# Interface changes in a minibinder against polypeptide N-acetylgalactosaminyltransferase

The starting design is an 82-residue minibinder with five strands and one helix. It lays its first strand alongside a strand of the target, an ecdysozoan polypeptide N-acetylgalactosaminyltransferase.

Target sequence: MNIPRKRIFHIPPWSLQSTFELLQIRNLGDGGDTCLDSAAKRDDFHKPIGLWPCHSQGGNQYWMFSKEGEIKRDEACLDYAGGDVILYPCHGTGGNQMWLYDPHLHAIQQASSKRCMELSADKQKIIMAQCNGSSRQKWLVQNYDETKLIYATS

Starting design: LKITATEYIITYPSKEDYENSVKEFRDAFIDDETEYEIIIFEHDGIKYILITVYEDGPVDVSIKYYKKGDKYIIILLITEVN

In silico complex, binder last:
Amino acid sequence: MNIPRKRIFHIPPWSLQSTFELLQIRNLGDGGDTCLDSAAKRDDFHKPIGLWPCHSQGGNQYWMFSKEGEIKRDEACLDYAGGDVILYPCHGTGGNQMWLYDPHLHAIQQASSKRCMELSADKQKIIMAQCNGSSRQKWLVQNYDETKLIYATS
Amino acid sequence: LKITATEYIITYPSKEDYENSVKEFRDAFIDDETEYEIIIFEHDGIKYILITVYEDGPVDVSIKYYKKGDKYIIILLITEVN
Repeated sequence: MNIPRKRIFHIPPWSLQSTFELLQIRNLGDGGDTCLDSAAKRDDFHKPIGLWPCHSQGGNQYWMFSKEGEIKRDEACLDYAGGDVILYPCHGTGGNQMWLYDPHLHAIQQASSKRCMELSADKQKIIMAQCNGSSRQKWLVQNYDETKLIYATS
Repeated sequence: LKITATEYIITYPSKEDYENSVKEFRDAFIDDETEYEIIIFEHDGIKYILITVYEDGPVDVSIKYYKKGDKYIIILLITEVN
């Protein structure tokens, strides 16, 4: 039986190191079974963000949250410019890529538009709508802790 | 499922040390015929090069190279299932 090889590389001792948990983003409406989901590959950029039944079978449903309000997979950020919510390269300067999560209201609000992320009634798409506290605008970000978020690099 | 990312920020005052380290990281990942993607973009006059290496589906290693002022910076992000 072959054991998978680990990759070995040298990290200089002067490096700054931080460890962060990636967080699942679950919609609480209509049975609470729908999650943001993307492989975040090149073919996924500039397209509406994916939605899939919540599961624990891989990392497609897990996202980094930055202190600057990014919701991202590595350097691919959720981005809203008035159309669909898409994945787009992170730029680190807020604007269309700045999101505010309220863990008490369970709301994900985009800072520039002040609109809230909402799951459509058919669960097929994300709508950016006026914040109204409806169940489809409520999202559970499991283990969210604003004191432990990553910094965006500029 | 618990997924963590470890970010290493490495700042070089020397272009030579930076270029040697870029080569070391690329050789560690690319020479193994691992699936990868390269994305190049520019924002606010700063050019970014992102190399994402796909090893076991959605669990990734990515390497960002850029220069800011007189500093050369490598950011290495390693995502692991725990």

Binder Ile3, Ala5, Glu7 and Ile9 form backbone hydrogen bonds with target Leu22, Phe20, Ser18 and Leu16, respectively. The binder's helix and fifth strand gather around target Phe9, its second strand meets target Lys41, Arg42 and Pro89, and its Lys64 forms a salt bridge with target Glu75. All structures and effects on binding come from a computer model, and none is measured. Each design is compared with the working design, the best up to that point.

## T4M/Y8N

T4M/Y8N is predicted to weaken binding greatly. In the binder's first strand, Thr4 only grazes the target, whereas Tyr8 rests against target Ile11 and Gln17. The variant has no reliable pose. Losing the aromatic ring is a plausible cause, although the longer methionine may contribute.

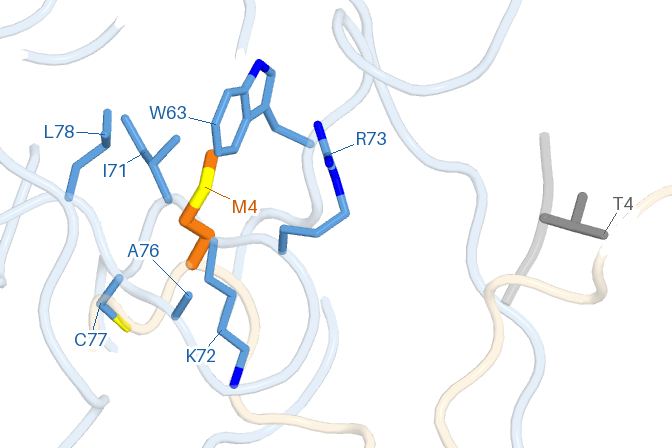
T4M laid onto the earlier pose, with the old side chain in gray, the new in orange and target residues including Trp63, Ile71 and Lys72 in blue. Throughout, dashed lines are the polar contacts of just the one model drawn; a bond that most other predictions lack is treated as absent in the text.

## A5M/E7N

With A5M/E7N, the design is much less likely to bind, by the model. Both binder positions pair through their backbones with the target strand, at Phe20 and Ser18, and the variant cannot be placed with confidence. Methionine may crowd this pairing, while asparagine is generally a poor strand former.

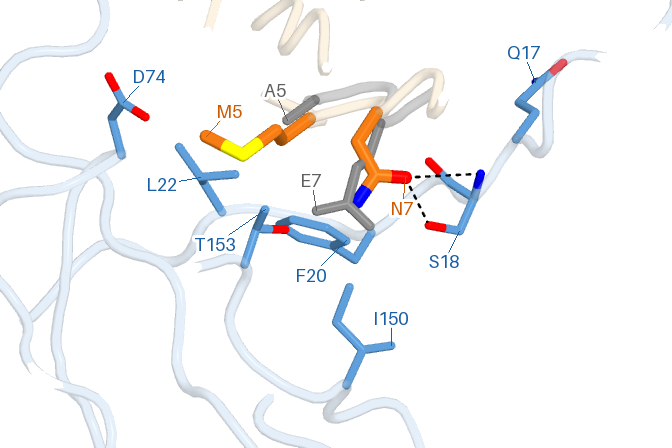
A5M/E7N with target Gln17, Ser18, Phe20 and Leu22.

## R26K/I38L

R26K/I38L is favored by the calculation and becomes the working design. Binder position 26, in the helix, has no steady target contact before or after, and position 38, in the second strand, loses its backbone hydrogen bond to target Arg42. Binder Leu1 and Ile3 gain contacts with target Gln57 and Gly58, while binder Leu50 leaves target Glu75. Any benefit from these conservative changes appears indirect.

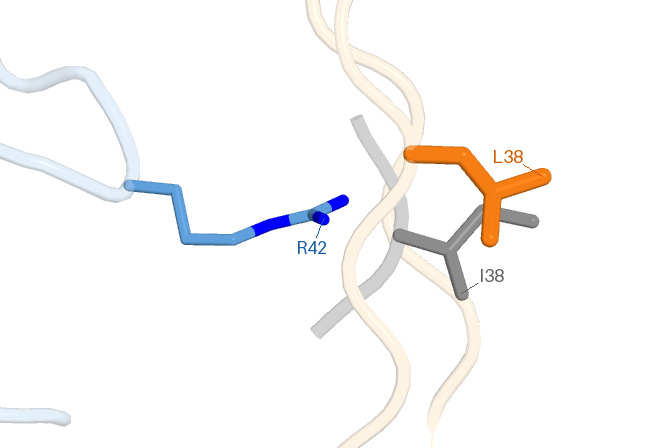
I38L beside target Arg42.

## L1E/T11P/N20D

The L1E/T11P/N20D design is predicted to bind more weakly. At the binder's N-terminus, Glu1 keeps leucine's contact with target Ser56 but not Gln57, and binder Ile3 leaves target Gly58. Binder Pro11 retains the backbone hydrogen bond to target Trp14 and adds packing there, while helix position 20 stays off the interface. Reduced N-terminal packing may explain the result.

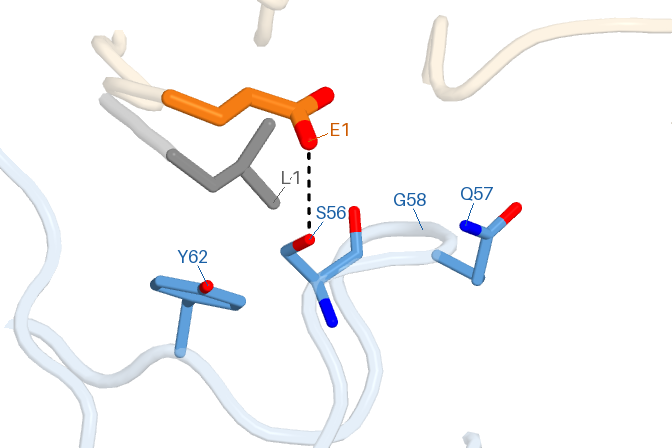
L1E with target Ser56, Gln57, Gly58 and Tyr62.

## I3M/A28I/E35Q

I3M/A28I/E35Q is strongly disfavored by the calculation. Binder Ile3 had nestled against target Leu22, Gly58 and Tyr62, and binder Ala28 against target Phe9; the binder's loop residue Glu35 had no steady partner. No dependable pose emerges. Flexible methionine may fit less well than branched isoleucine, or the larger residue at 28 may crowd the target's ring.

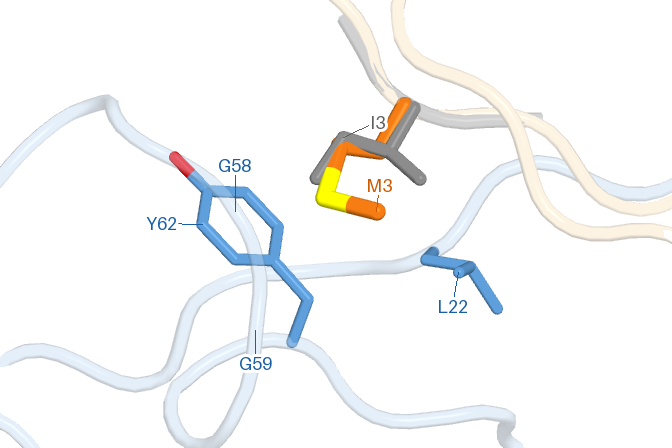
I3M with target Leu22, Gly58, Gly59 and Tyr62.

## L1Q/I3T

For L1Q/I3T, the model predicts much weaker binding. Binder Leu1 had lain against target Ser56 and Gln57, next to the patch that binder Ile3 covers, and the variant's placement is uncertain. Threonine keeps isoleucine's branching but is smaller and polar, and glutamine is also polar, suggesting that this end needs nonpolar surface.

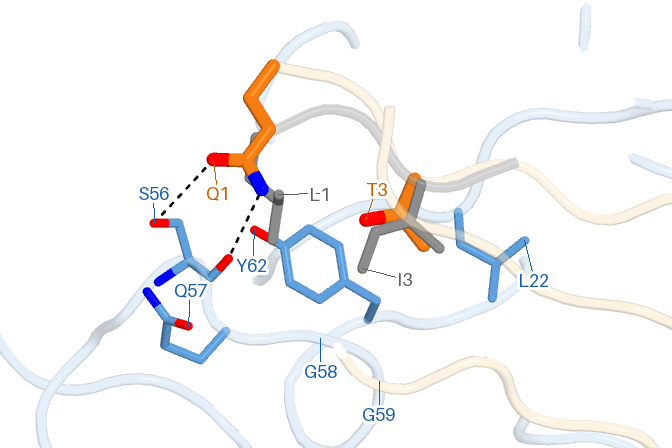
L1Q/I3T with target Leu22, Ser56, Gln57 and Tyr62.

## K2E/L38Y

K2E/L38Y makes the design far less likely to bind, by the model. Binder Lys2 had touched target Glu21, so reversing its charge could introduce repulsion. Binder Leu38 had no lasting target contact, though a bulky tyrosine might disturb the binder's own packing. Without a reliable pose, both explanations remain open.

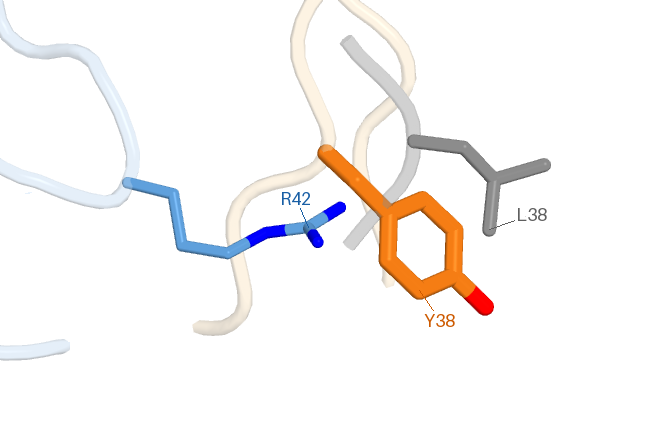
L38Y laid onto the earlier pose, near target Arg42.

## A5D/I9T

A5D/I9T is predicted to weaken binding sharply. Binder Ala5 and Ile9 had paired with the backbones of target Phe20 and Leu16, with the alanine also packed against the phenylalanine. The model finds no convincing arrangement for the variant. A charge beside that aromatic residue is probably costly, though threonine's smaller nonpolar surface could also matter.

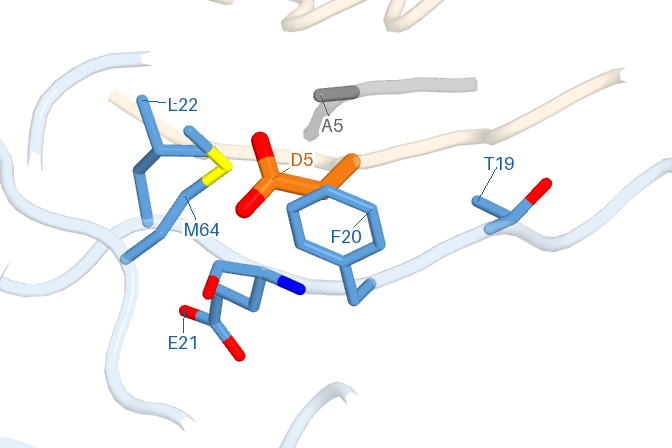
A5D laid onto the earlier pose, with target Phe20, Leu22 and Met64.

## A5G/Y54S

A5G/Y54S is disfavored by the calculation. Binder Gly5 keeps the backbone hydrogen bond with target Phe20 but loses alanine's packing there; position 54, in the third strand, has no steady target contact either way. The pose shifts, bringing binder Lys47 and Tyr48 to target Ile11 and Ile8 but breaking contacts with target Thr19 and Arg42. Alanine's methyl group may help seat the strand.

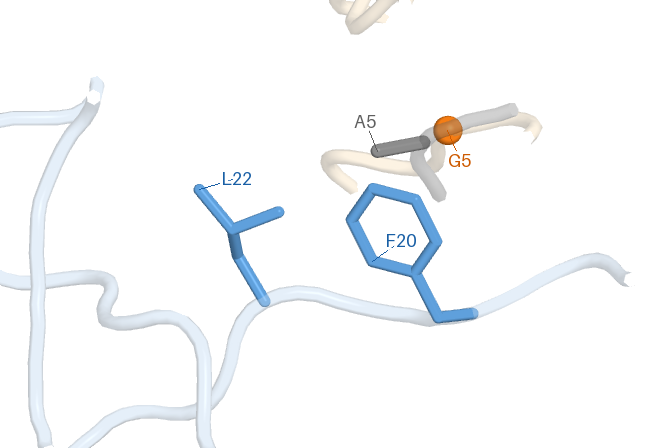
A5G with target Phe20 and Leu22.

## L1T/A28S/L76F

With L1T/A28S/L76F, predicted binding is weaker. Binder Thr1 only brushes target Ser56, where leucine had packed, and position 28 moves from target Phe9 to Arg7. In the binder's fifth strand, Phe76 engages target Phe9 and Ile11 more fully than leucine did, but the pose shifts and binder Phe29 and Phe25 lose those respective partners. The new ring may compete with the helix.

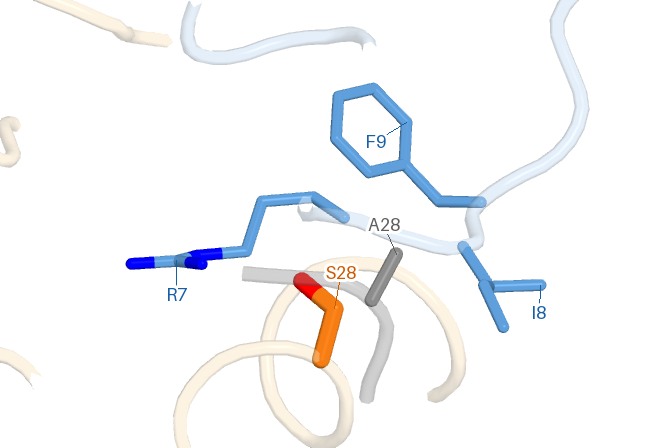
A28S with target Arg7, Ile8 and Phe9.

## E7N/E24Y

The E7N/E24Y design is much less likely to bind, by the model. Binder Glu7 had paired with target Ser18, and binder Glu24 had touched target Phe9 and hydrogen-bonded to both the backbone and side chain of target His10. Tyrosine is unlikely to reproduce a carboxylate's bonds. However, the new pose is unresolved, and E7N also appears in an earlier large predicted loss.

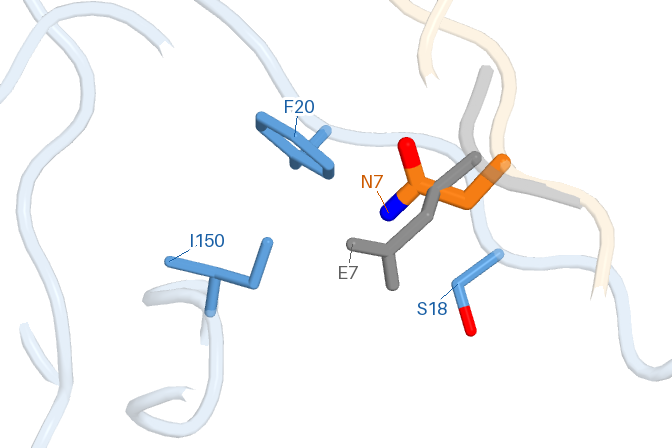
E7N laid onto the earlier pose, with target Ser18, Phe20 and Ile150.

## A5F/E24H/I39W

A5F/E24H/I39W is heavily disfavored by the calculation. It introduces rings where binder Ala5 met target Phe20, binder Glu24 bonded to target His10, and binder Ile39 leaned on target Arg42. No trustworthy pose results. Crowding and lost hydrogen bonds are both plausible, and no single change can be blamed.

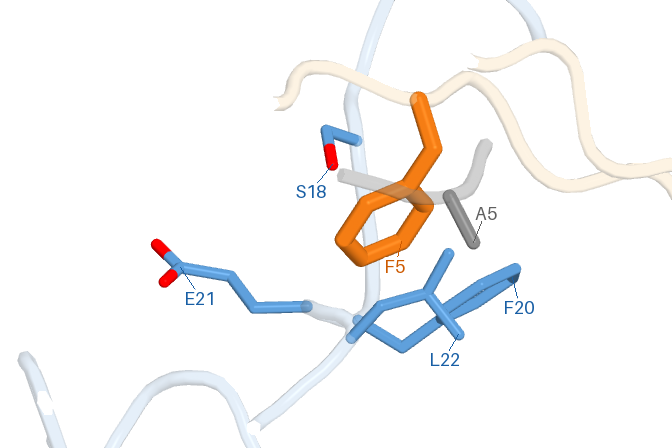
A5F with target Ser18, Phe20, Glu21 and Leu22.

## L1V/K64Y

After L1V/K64Y, the design is predicted to bind far more weakly. Lys64, in the binder's fourth strand, had formed a salt bridge with target Glu75, which uncharged tyrosine cannot do. Valine also shortens the side chain that reached target Ser56 and Gln57. Either may matter, as the model cannot settle on a pose.

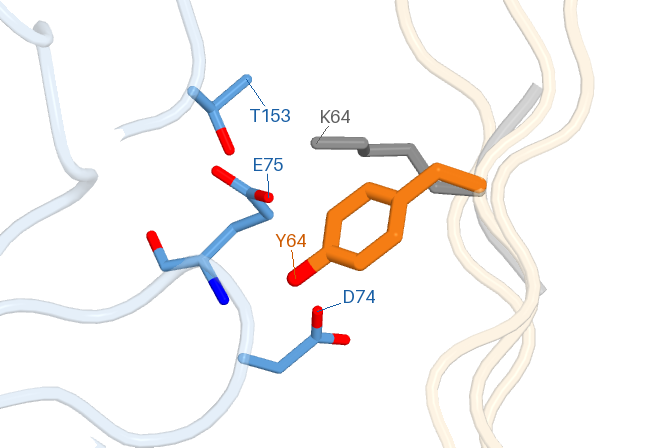
K64Y laid onto the earlier pose, with target Asp74, Glu75 and Thr153.

## I10H/I75V

I10H/I75V is predicted to strengthen binding greatly, and both changes join the working design. Binder His10 keeps isoleucine's contact with target Pro12 and also reaches Ser15, a polar neighbor that may suit histidine. Binder position 75, previously without a steady contact, now skims target Glu75. Elsewhere, binder Glu7 gains a salt bridge with target Lys72 and binder Phe41 meets target Pro89, although binder Thr11 loses its hydrogen bond to target Trp14. The two changes' contributions cannot be separated.

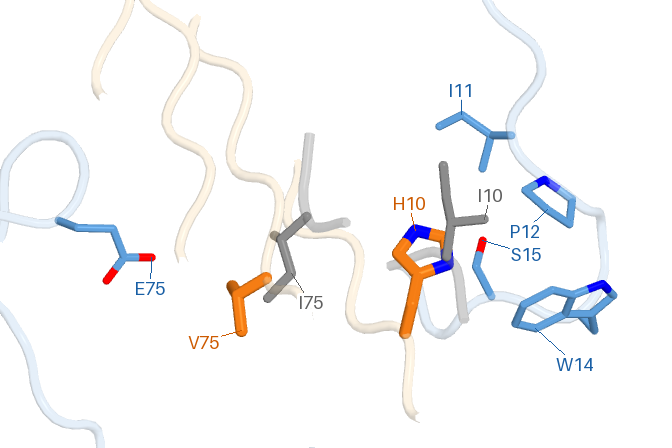
I10H/I75V with target Pro12, Trp14, Ser15 and Glu75.

## E19D/I49T/K64R

The E19D/I49T/K64R design is predicted to bind more tightly and becomes the working design. Binder positions 19 and 49 remain off the interface. Binder Arg64 preserves the salt bridge with target Glu75 and packs against target Cys90, whose backbone lysine had hydrogen-bonded, but approaches the positive target Lys72.

Binder Ile9 and His10 gain hydrogen bonds to target Ser15, and binder Thr11 regains its bond to target Trp14. Binder Glu7 loses both its salt bridge and an unfavorable approach to target Glu75, and binder His43 loses a bond to target Thr93. The added bonding along the first strand may account for the gain.

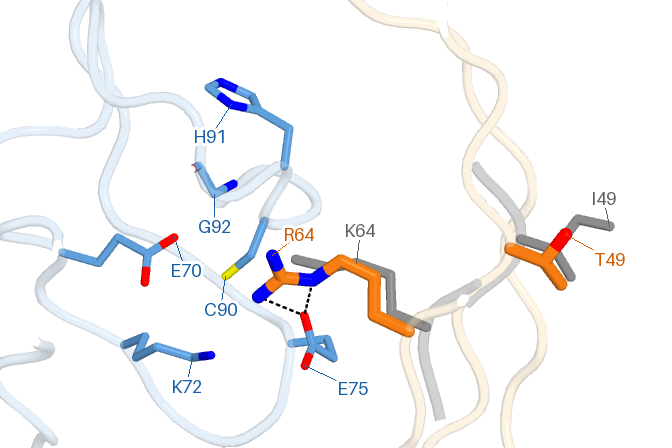
K64R and I49T with target Lys72, Glu75, Cys90 and His91.

## T34E/G57H

T34E/G57H is strongly disfavored by the calculation and is not kept. Neither binder loop position contacts the target steadily, before or after. The bonds just gained to target Ser15 and Trp14 disappear, and binder Glu7 and His43 return to their previous partners. The effect seems indirect, and the contacts do not explain its size.

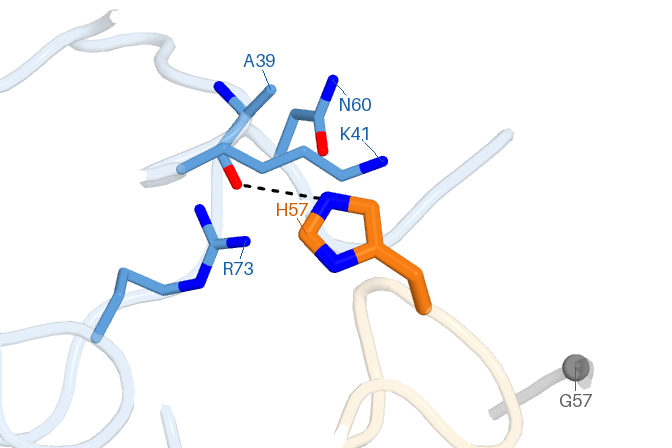
G57H, with the old binder laid onto the new pose, and target Ala39, Lys41, Asn60 and Arg73.

## The final design and what the target favors

The best design carries I10H/E19D/R26K/I38L/I49T/K64R/I75V. It is predicted to bind far more tightly than the starting design, and its interface is modelled with confidence.

Final design: LKITATEYIHTYPSKEDYDNSVKEFKDAFIDDETEYELIIFEHDGIKYTLITVYEDGPVDVSIRYYKKGDKYIIVLLITEVN

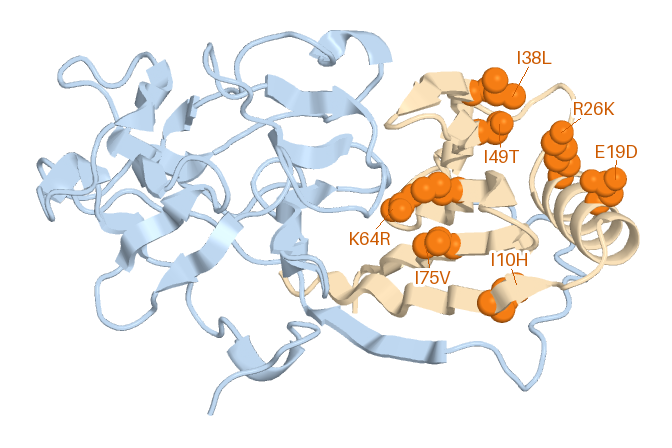
The final complex, with the target in pale blue, the binder in pale orange and side chains that differ from the start as orange spheres.

The predictions favor a binder whose first strand pairs with target Leu16 through Leu22 and continues bonding to target Ser15 and Trp14. Because changes come in groups, individual preferences are inferred. Along this stretch, the favored binder has nonpolar Leu1 and Ile3 by target Tyr62, a small alanine at 5, glutamate at 7, an aromatic ring at 8, isoleucine at 9 and histidine at 10. Its helix surrounds target Phe9 with Phe25, Ala28 and Phe29, while its Glu24 bonds to target His10. A positive side chain at binder position 64, lysine or arginine, complements target Glu75.

The calculation disfavors designs that enlarge, charge or remove the side chain at binder position 5, make positions 1 or 3 polar, put asparagine at 7 or 8, replace Glu24 with a ring, or drop the charge at 64. Even positions with no steady target contact call for care, since loop changes alone can greatly weaken predicted binding.